Interviewer: One isoleucine on a helix of the target, the bacterial histidine biosynthesis protein HisIE, touches three phenylalanines of our starting nanobody at once.

The target sequence is: MTNYKIDFSKGLVPAILQDNQTKQVLMLGYMNQEAFDKTIEDGVVCFYSRSKQRLWTKGETSGHTQRVKDIHVDCDNDTILIDVIPNGPTCHTGSPKLF

The starting nanobody is: QVQLVESGGGLVQTGGSLRLSCAASGRTDSILFLGWFRQAPGKEREFVSSIFWSFGPTFYANSVKGRFTISRDNAKNTVYLQMNSLKAEDTAVYYCAARDRIAPGLREPPTWSYWGQGTQVTVSS

This is the structural model for those sequences.
């Protein structure tokens, strides 16, 4: 079983959402340890909002949550990549993906 | 196929401690979570604790937070449940379980793919 370590002690860690099927980058968010733990527990992506200083489940109001398929980290363990199965548009009203 | 073998159950007095072990074998590369459920007589199986193996996050039922600690030994493919400050209501059969995916329902028994045979924990006054 593979063992990874993500260090949240130095601040928020960027988390990139990627469509599991198309491999297109959908958006970028940030996580603290609590947001990461909630993402793992719920199986849907939860970010930390610096401006509101709270957890934020992507799509919690609209129902367009991002279901987690798989989680990866980069070589330095300082960026999280999450393969997701989107439940609806990631950007509102058919807007293009962030990238 | 995954096999889970629990050990460490027994009889203990209220306030005492026990440590449960669960050794995983077989096709363990597919396992993402290891955890513990328990079932008291006449009750449904309920979530106790789990660990997301690769990254380490741990999760606890509210009734056991602060008293129980889940940990792992990577070299032995083994998860432990340290149970402190035991109470009569902790009396149950404790089951080790494994889950091979990230999905909603972590605390729900039907979302777990593999189960051990259980080990009895009895807390007496």
């Amino acid at each position: 079983m593979t063992n990874y370590k993500i260090d949240f002690s130095k601040g928020l860690v960027p988390a990139i959402l990627q469509d599991n099927q198309t491999k297109q980058v959908l958006m970028l968010g940030y996580m603290n340890q609590e947001a990461f733990d909630k993402t793992i527990e719920d199986g849907v992506v939860c970010f930390y909002s610096r401006s509101k200083q709270r957890l934020w489940t992507k799509g919690e109001t609209s129902g367009h949550t991002q279901r987690v398929k798989d989680i990866h980290v980069d070589c330095d363990n300082d960026t999280i990549l999450i393969d997701v199965i989107p439940n609806g548009p990631t950007c509102h009203t058919g807007s293009p993906k962030l990238f | 196929q995954v096999q889970l073998v629990e050990s460490g159950g027994g009889l203990v007095q209220t306030g005492g401690s026990l440590r449960l072990s669960c050794a995983a074998s077989g096709r363990t590369d597919s396992i993402l979570f290891l955890g513990w459920f328990r079932q008291a007589p006449g009750k449904e199986r309920e979530f106790v604790s789990s660990i997301f193996w690769s990254f380490g996050p741990t999760f606890y039922a509210n009734s056991v937070k602060g008293r129980f600690t889940i940990s792992r030994d990577n070299a032995k493919n083994t998860v432990y449940l340290q149970m402190n400050s035991l109470k009569a209501e902790d009396t149950a059969v404790y089951y080790c379980a494994a889950r091979d995916r990230i999905a909603p329902g972590l605390r729900e028994p039907p979302t777990w793919s593999y189960w051990g045979q259980g080990t009895q924990v009895t807390v007496s006054s």

How should we read this interface?

Designer: Every structure and binding outcome here comes from prediction, with nothing measured. Numbering is sequential along each chain, not by an antibody scheme. That isoleucine is the target's Ile40, and the site also spans its N-terminal loop and the strand residues between Arg67 and Val73. Each variant is compared with the parent sequence, meaning the best nanobody so far.

Interviewer: What do Trp53Phe and Ser54Asn do in CDR2?

Designer: Trp53 rests on the target's Met1, while Ser54 hydrogen-bonds to the backbone of its Thr2 and Tyr4. Predicted binding is about unchanged. Phe53 still meets Met1, but Asn54 has no steady partner, and the nanobody's Arg72 loses its hydrogen bond to target Asn3. These N-terminal contacts seem dispensable here.

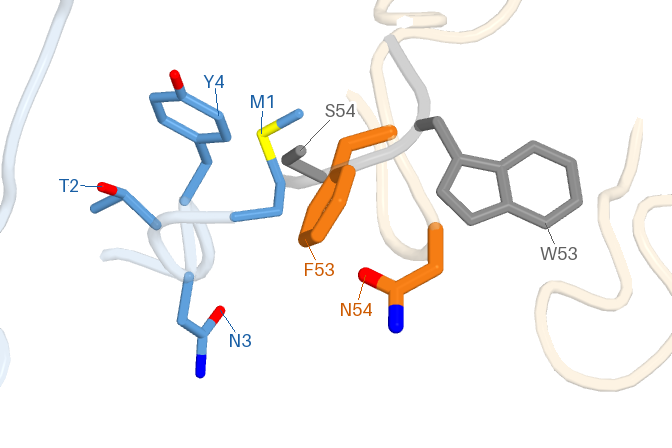
Ser54Asn and Trp53Phe near target Met1 to Tyr4, with old side chains gray, new ones orange and target residues blue. Each close-up shows one of several predicted models, with close polar atoms joined by dashes; the text follows the consensus of the predictions, so the two can differ.

Interviewer: And Phe33Leu with Phe55Ser?

Designer: Phe33, in CDR1, touches target Ile40. Phe55, in CDR2, sits among the target's Tyr4, Ile6, Phe36, Ile71 and Val73. The pair is predicted to impair binding severely, leaving no reliable pose. A small polar serine probably cannot fill that hydrophobic pocket, though Leu33 may contribute.

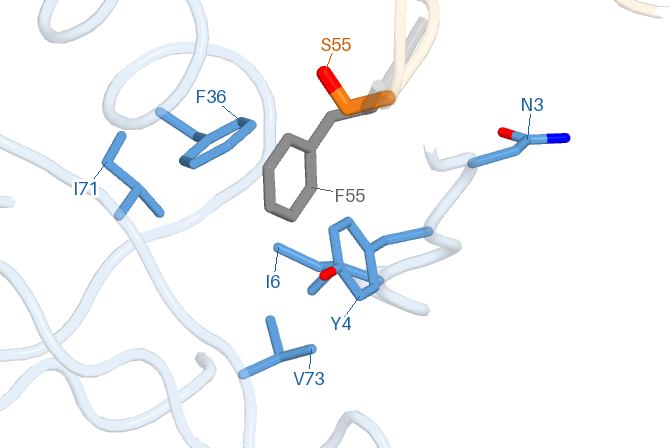
Phe55Ser among target Tyr4, Ile6, Phe36, Ile71 and Val73.

Interviewer: What about Ile102Val and Arg107Thr in CDR3?

Designer: Ile102 lies against target Val68 and Ile71, and Arg107 forms a salt bridge with target Glu41. These mutations are predicted to impair binding greatly, and the complex becomes uncertain. Valine offers less nonpolar surface and threonine has no charge, so either could be responsible.

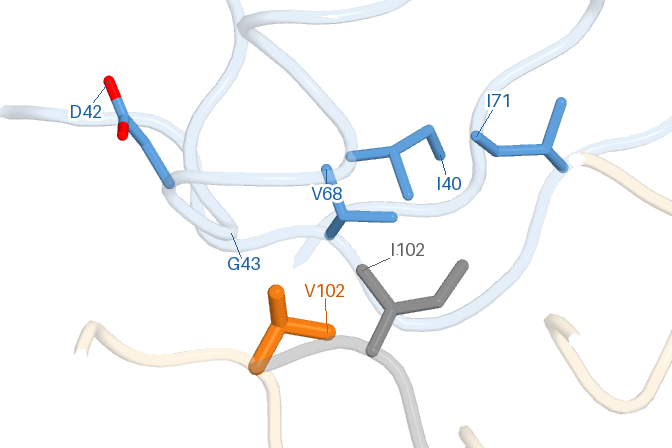
Ile102Val near target Ile40, Val68 and Ile71.

Interviewer: Suppose we make Thr28Phe and Phe52Trp?

Designer: Thr28, in CDR1, only grazes target Met1, while Phe52, in CDR2, leans on target Ile40. The variant is predicted to impair binding sharply, with no convincing placement. Tryptophan may be too bulky beside the helix, but its effect cannot be separated from that of Phe28.

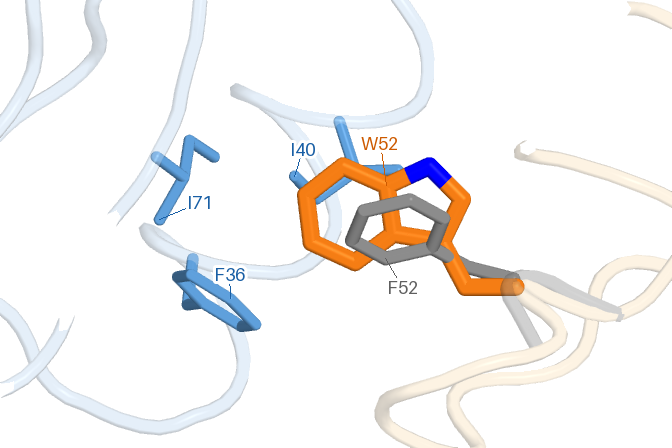
Phe52Trp beside target Phe36, Ile40 and Ile71.

Interviewer: How do Phe55Ile and Ala103Ser fare?

Designer: Phe55 occupies the pocket, and Ala103, in CDR3, brushes the target's Glu41, Asp42 and Gly43. Together they are predicted to impair binding severely, and no dependable pose emerges. Isoleucine is hydrophobic but shorter and branched near the backbone, so the pocket may demand shape as well as greasiness.

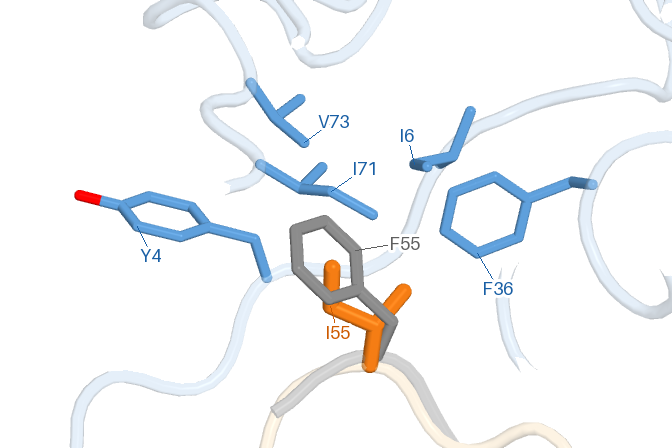
Phe55Ile with target Tyr4, Ile6, Phe36, Ile71 and Val73.

Interviewer: What happens with Asp29Glu and Phe59Asn?

Designer: Asp29, in CDR1, has no lasting partner, whereas Phe59, in CDR2, covers the target helix at Asp37, Ile40 and Glu41. This combination is predicted to impair binding heavily, leaving the docking unresolved. Asparagine is the likelier cause, since it gives up a broad nonpolar face.

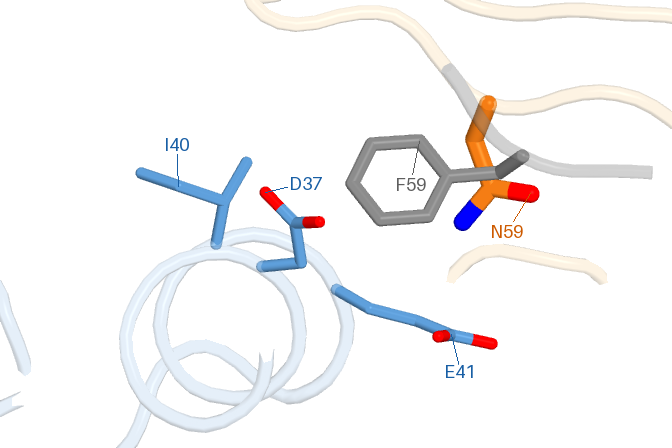
Phe59Asn by target Asp37, Ile40 and Glu41.

Interviewer: And Pro57Ala with Leu106Phe?

Designer: Pro57, in CDR2, contacts target Phe36 and Asp37, and Leu106, in CDR3, rests on target Glu41. The mutations are predicted to impair binding greatly, without a trustworthy pose. Alanine may cover too little helix, or phenylalanine may crowd Glu41.

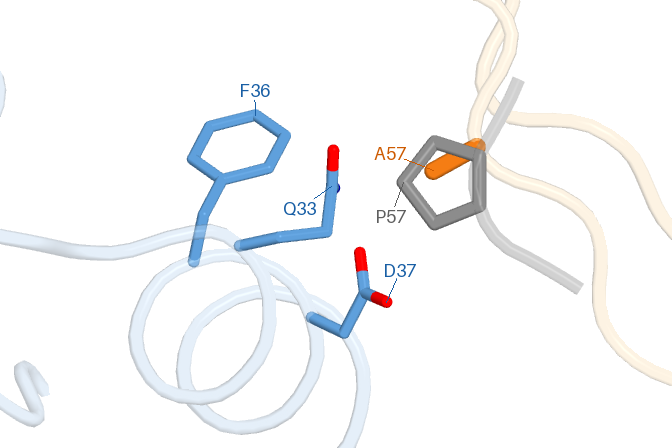
Pro57Ala near target Gln33, Phe36 and Asp37.

Interviewer: What do Ile102Phe and Ala103Leu bring?

Designer: Ile102 touches target Val68 and Ile71, with Ala103 at the rim. Predicted binding stays roughly level. Phe102 keeps both contacts and adds target Ile40 and Lys69, while Leu103 remains peripheral. A few contacts disappear elsewhere, perhaps offsetting the gain, but there seems to be room for a ring.

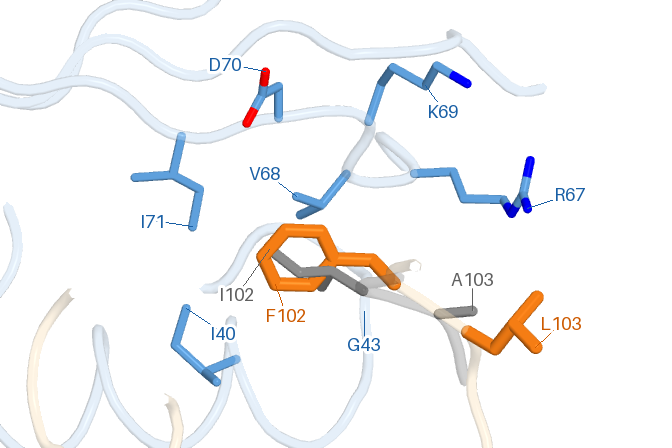
Ile102Phe and Ala103Leu near target Ile40, Val68, Lys69 and Ile71.

Interviewer: How about Trp53Leu and Pro57Tyr?

Designer: Trp53 meets target Met1, and Pro57 meets target Phe36 and Asp37. The change is predicted to impair binding. Leu53 retains Met1, but Tyr57 trades its partners for target Gln33, and the nanobody's Ser54 loses its bond to target Thr2. Tyrosine may be too large for proline's spot.

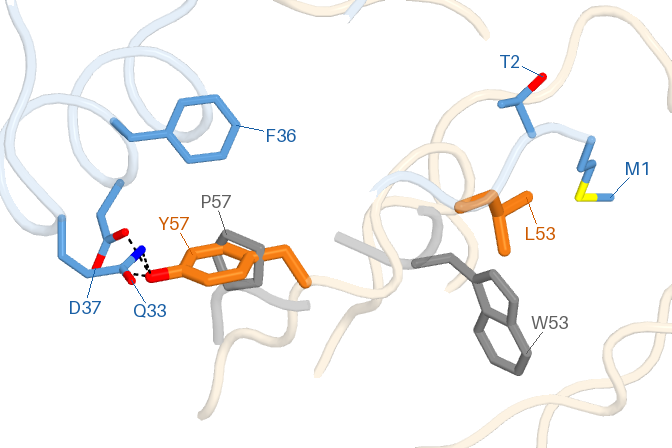
Pro57Tyr and Trp53Leu with target Met1, Thr2, Gln33, Phe36 and Asp37.

Interviewer: What follows from Ile31Thr and Phe52Met?

Designer: Ile31, in CDR1, touches target Met1, and Phe52 touches target Ile40. The pair is predicted to improve binding, so it becomes the parent sequence. Met52 stays on Ile40, while Thr31 and the framework's Asn77 let go of Met1. Flexible methionine may fit the helix better, though the contacts alone do not explain the gain.

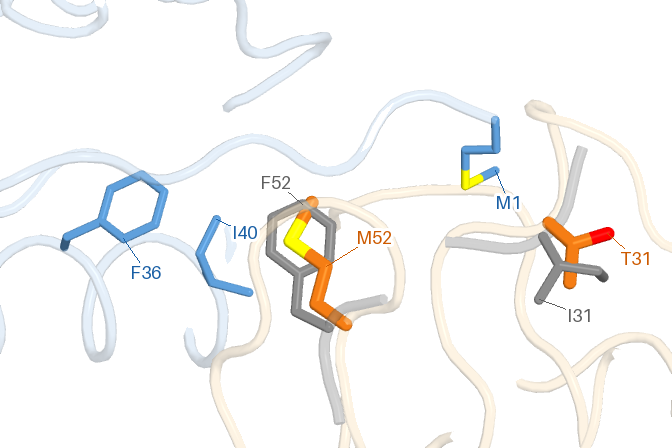
Phe52Met and Ile31Thr with target Met1, Phe36 and Ile40.

Interviewer: From that parent, what do Phe59Tyr and Arg107Lys do?

Designer: Phe59 covers the target helix, and Arg107 pairs with its Glu41. Although chemically conservative, the mutations are predicted to impair binding severely, and the pose becomes unreliable. The added hydroxyl may fit poorly, or lysine may fail to reproduce arginine's reach and hydrogen bonding.

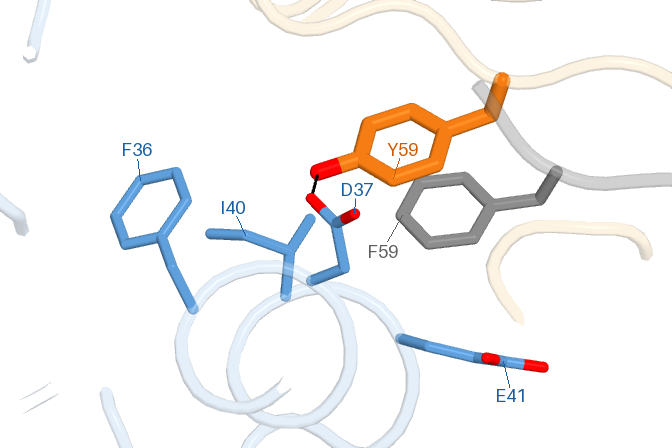
Phe59Tyr beside target Phe36, Asp37, Ile40 and Glu41.

Interviewer: And Arg27Gly with Phe59Ala?

Designer: In this parent, Arg27 of CDR1 rests on target Met1, and Phe59 still spans target Asp37, Ile40 and Glu41. This variant is predicted to impair binding drastically, with no credible complex. Alanine would leave the helix uncovered, and glycine may also loosen CDR1.

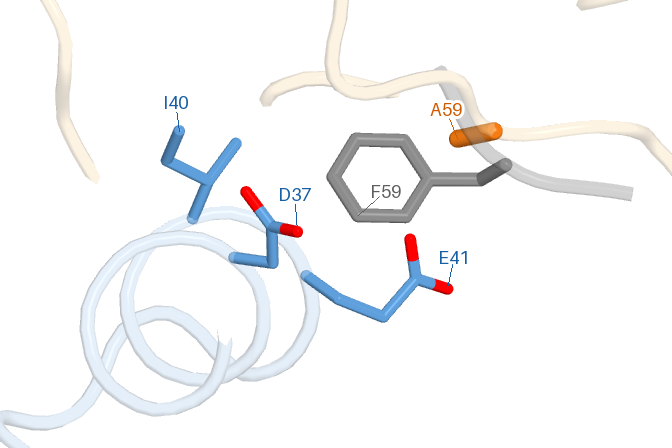
Phe59Ala facing target Asp37, Ile40 and Glu41.

Interviewer: What about Leu32Lys and Pro57Thr?

Designer: Leu32, in CDR1, has no steady target contact, and Pro57 now touches only target Phe36. These are predicted to improve binding, and both enter the parent sequence. Lys32 forms a salt bridge with target Asp70, while Thr57 settles on target Asp37 and Ile40. The new charge pair and a compact side chain against the helix could each help.

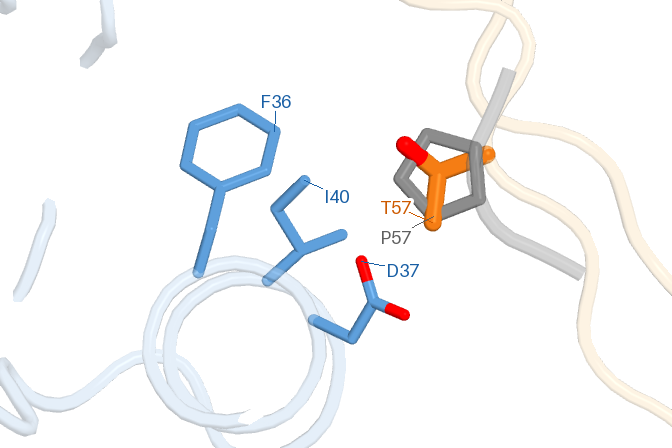
Pro57Thr near target Phe36, Asp37 and Ile40.

Interviewer: How does that parent take Leu106Gln and Arg107Tyr?

Designer: Both original residues engage target Glu41, by packing and by a salt bridge respectively. Replacing them is predicted to impair binding. Gln106 makes only glancing contact, while Tyr107 lies against Glu41 and hydrogen-bonds to it. That neutral bond probably replaces the charge pair only partly, and new contacts with target Met1 and Asn3 do not compensate.

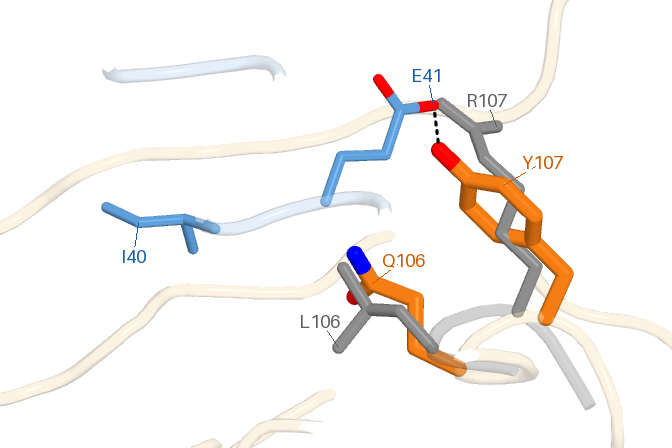
Arg107Tyr and Leu106Gln by target Ile40 and Glu41.

Interviewer: And Phe55Leu with Arg107Leu?

Designer: Phe55 touches five pocket residues, and Arg107 holds target Glu41. The two leucines are predicted to impair binding greatly. Leu55 keeps target Phe36, Ile71 and Val73 but loses Tyr4 and Ile6, and the nanobody's Ser54 loses its backbone bond to Tyr4. Leu107 hardly reaches Glu41, so two anchors appear to weaken together.

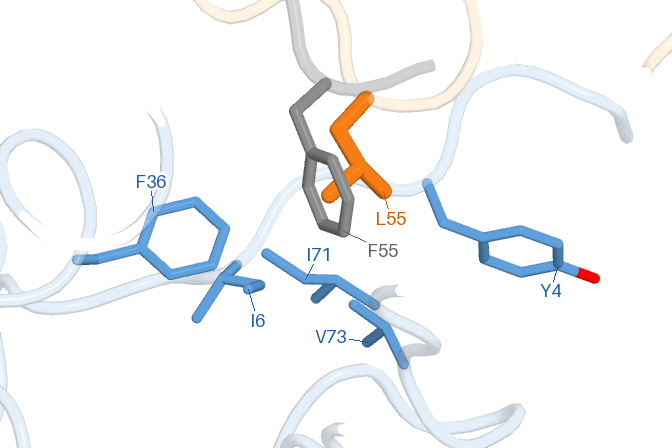
Phe55Leu among target Tyr4, Ile6, Phe36, Ile71 and Val73.

Interviewer: What comes of Ile102Ala and Ala103Met?

Designer: Ile102 sits on target Val68 and Ile71, and Ala103 skims the edge of the site. The variant is predicted to impair binding severely, with no settled pose. Leucine was tolerated at 103 alongside Phe102, so lost bulk at 102 is the more plausible cause.

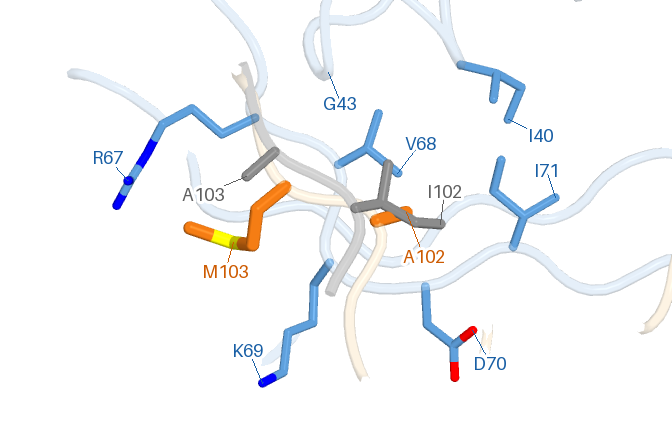
Ile102Ala and Ala103Met near target Ile40, Val68 and Ile71.

Interviewer: What about Ile102Arg with Pro104Val?

Designer: Ile102 covers that same nonpolar patch, while Pro104 lightly touches target Asp42, Gly43 and Arg67. This pair is predicted to impair binding sharply, leaving the placement in doubt. Arginine would put charge on a hydrophobic surface, and removing proline could change the shape of CDR3.

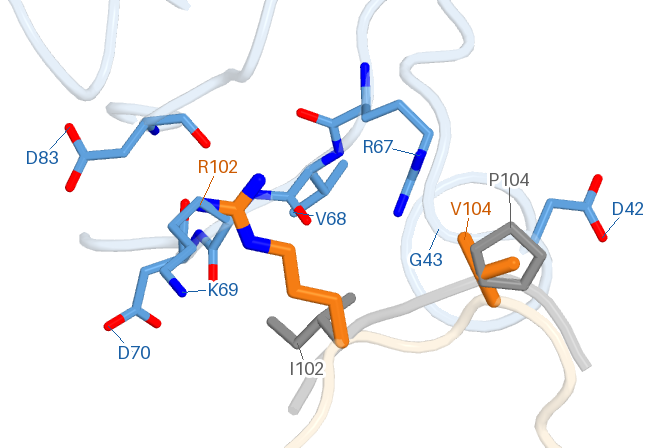
Ile102Arg and Pro104Val near target Asp42, Arg67, Val68 and Asp70.

Interviewer: How do Phe55Met and Ala103Asn compare?

Designer: Phe55 fills the pocket, and Ala103 grazes target Glu41 through Gly43. The mutations are predicted to impair binding, though less than the other variants at position 55. Met55 keeps four partners and adds target His72 but misses Ile6, while Asn103 stays peripheral. Methionine's length may let it partly imitate the ring.

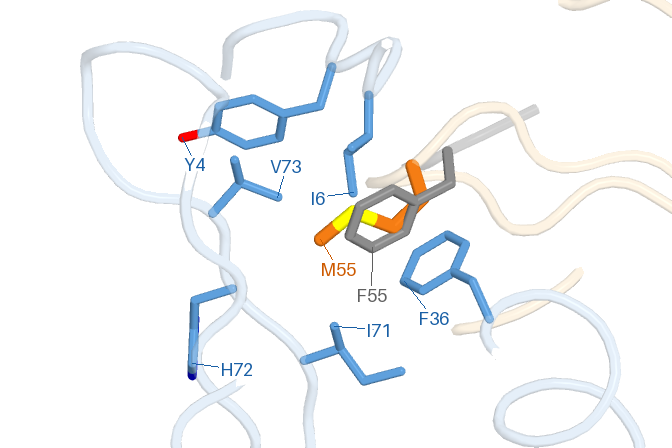
Phe55Met with target Tyr4, Ile6, Phe36, Ile71, His72 and Val73.

Interviewer: And Asp29Ser with Pro104His?

Designer: Asp29 now brushes target Met1 and Thr2, and Pro104 skirts target Asp42, Gly43 and Arg67. Together the mutations are predicted to impair binding greatly. The nanobody adopts a different pose, with Ser29 hydrogen-bonded to target Asp76 and His104 on target Leu28. Proline may help shape CDR3 for the original site despite touching little.

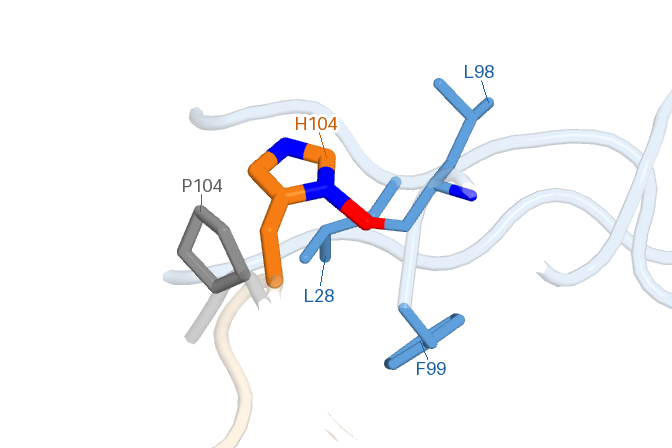
Pro104His near target Leu28, Leu98 and Phe99.

Interviewer: Which design comes out best overall?

Designer: The one carrying Ile31Thr, Leu32Lys, Phe52Met and Pro57Thr. It is predicted to bind far better than the start, although its modelled interface is only moderately confident.

Its sequence is: QVQLVESGGGLVQTGGSLRLSCAASGRTDSTKFLGWFRQAPGKEREFVSSIMWSFGTTFYANSVKGRFTISRDNAKNTVYLQMNSLKAEDTAVYYCAARDRIAPGLREPPTWSYWGQGTQVTVSS

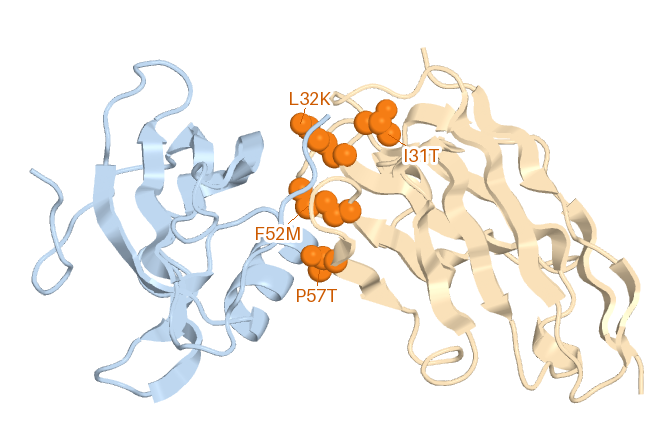
The final complex, with the target pale blue, the nanobody pale orange and side chains that differ from the start as orange spheres.

Interviewer: So what does this target want from a binder?

Designer: The predictions favor phenylalanine at nanobody position 55, in the pocket lined by target Tyr4, Ile6, Phe36, Ile71 and Val73, and a sizeable hydrophobe, isoleucine or phenylalanine, at 102 over target Val68 and Ile71. Around target Ile40 they favor Phe33, Met52, a compact Thr57 and Phe59. Positive charges suit two of the target's acids, with Lys32 facing Asp70 and Arg107, flanked by Leu106, facing Glu41. Contacts with target Met1 seem to matter little.

Since every mutation came paired, individual credit remains an inference. Still, the predictions argue against replacing Phe55, Phe59, Arg107 or Pro104, against small or charged side chains at 102, and against tryptophan at 52 or tyrosine at 57.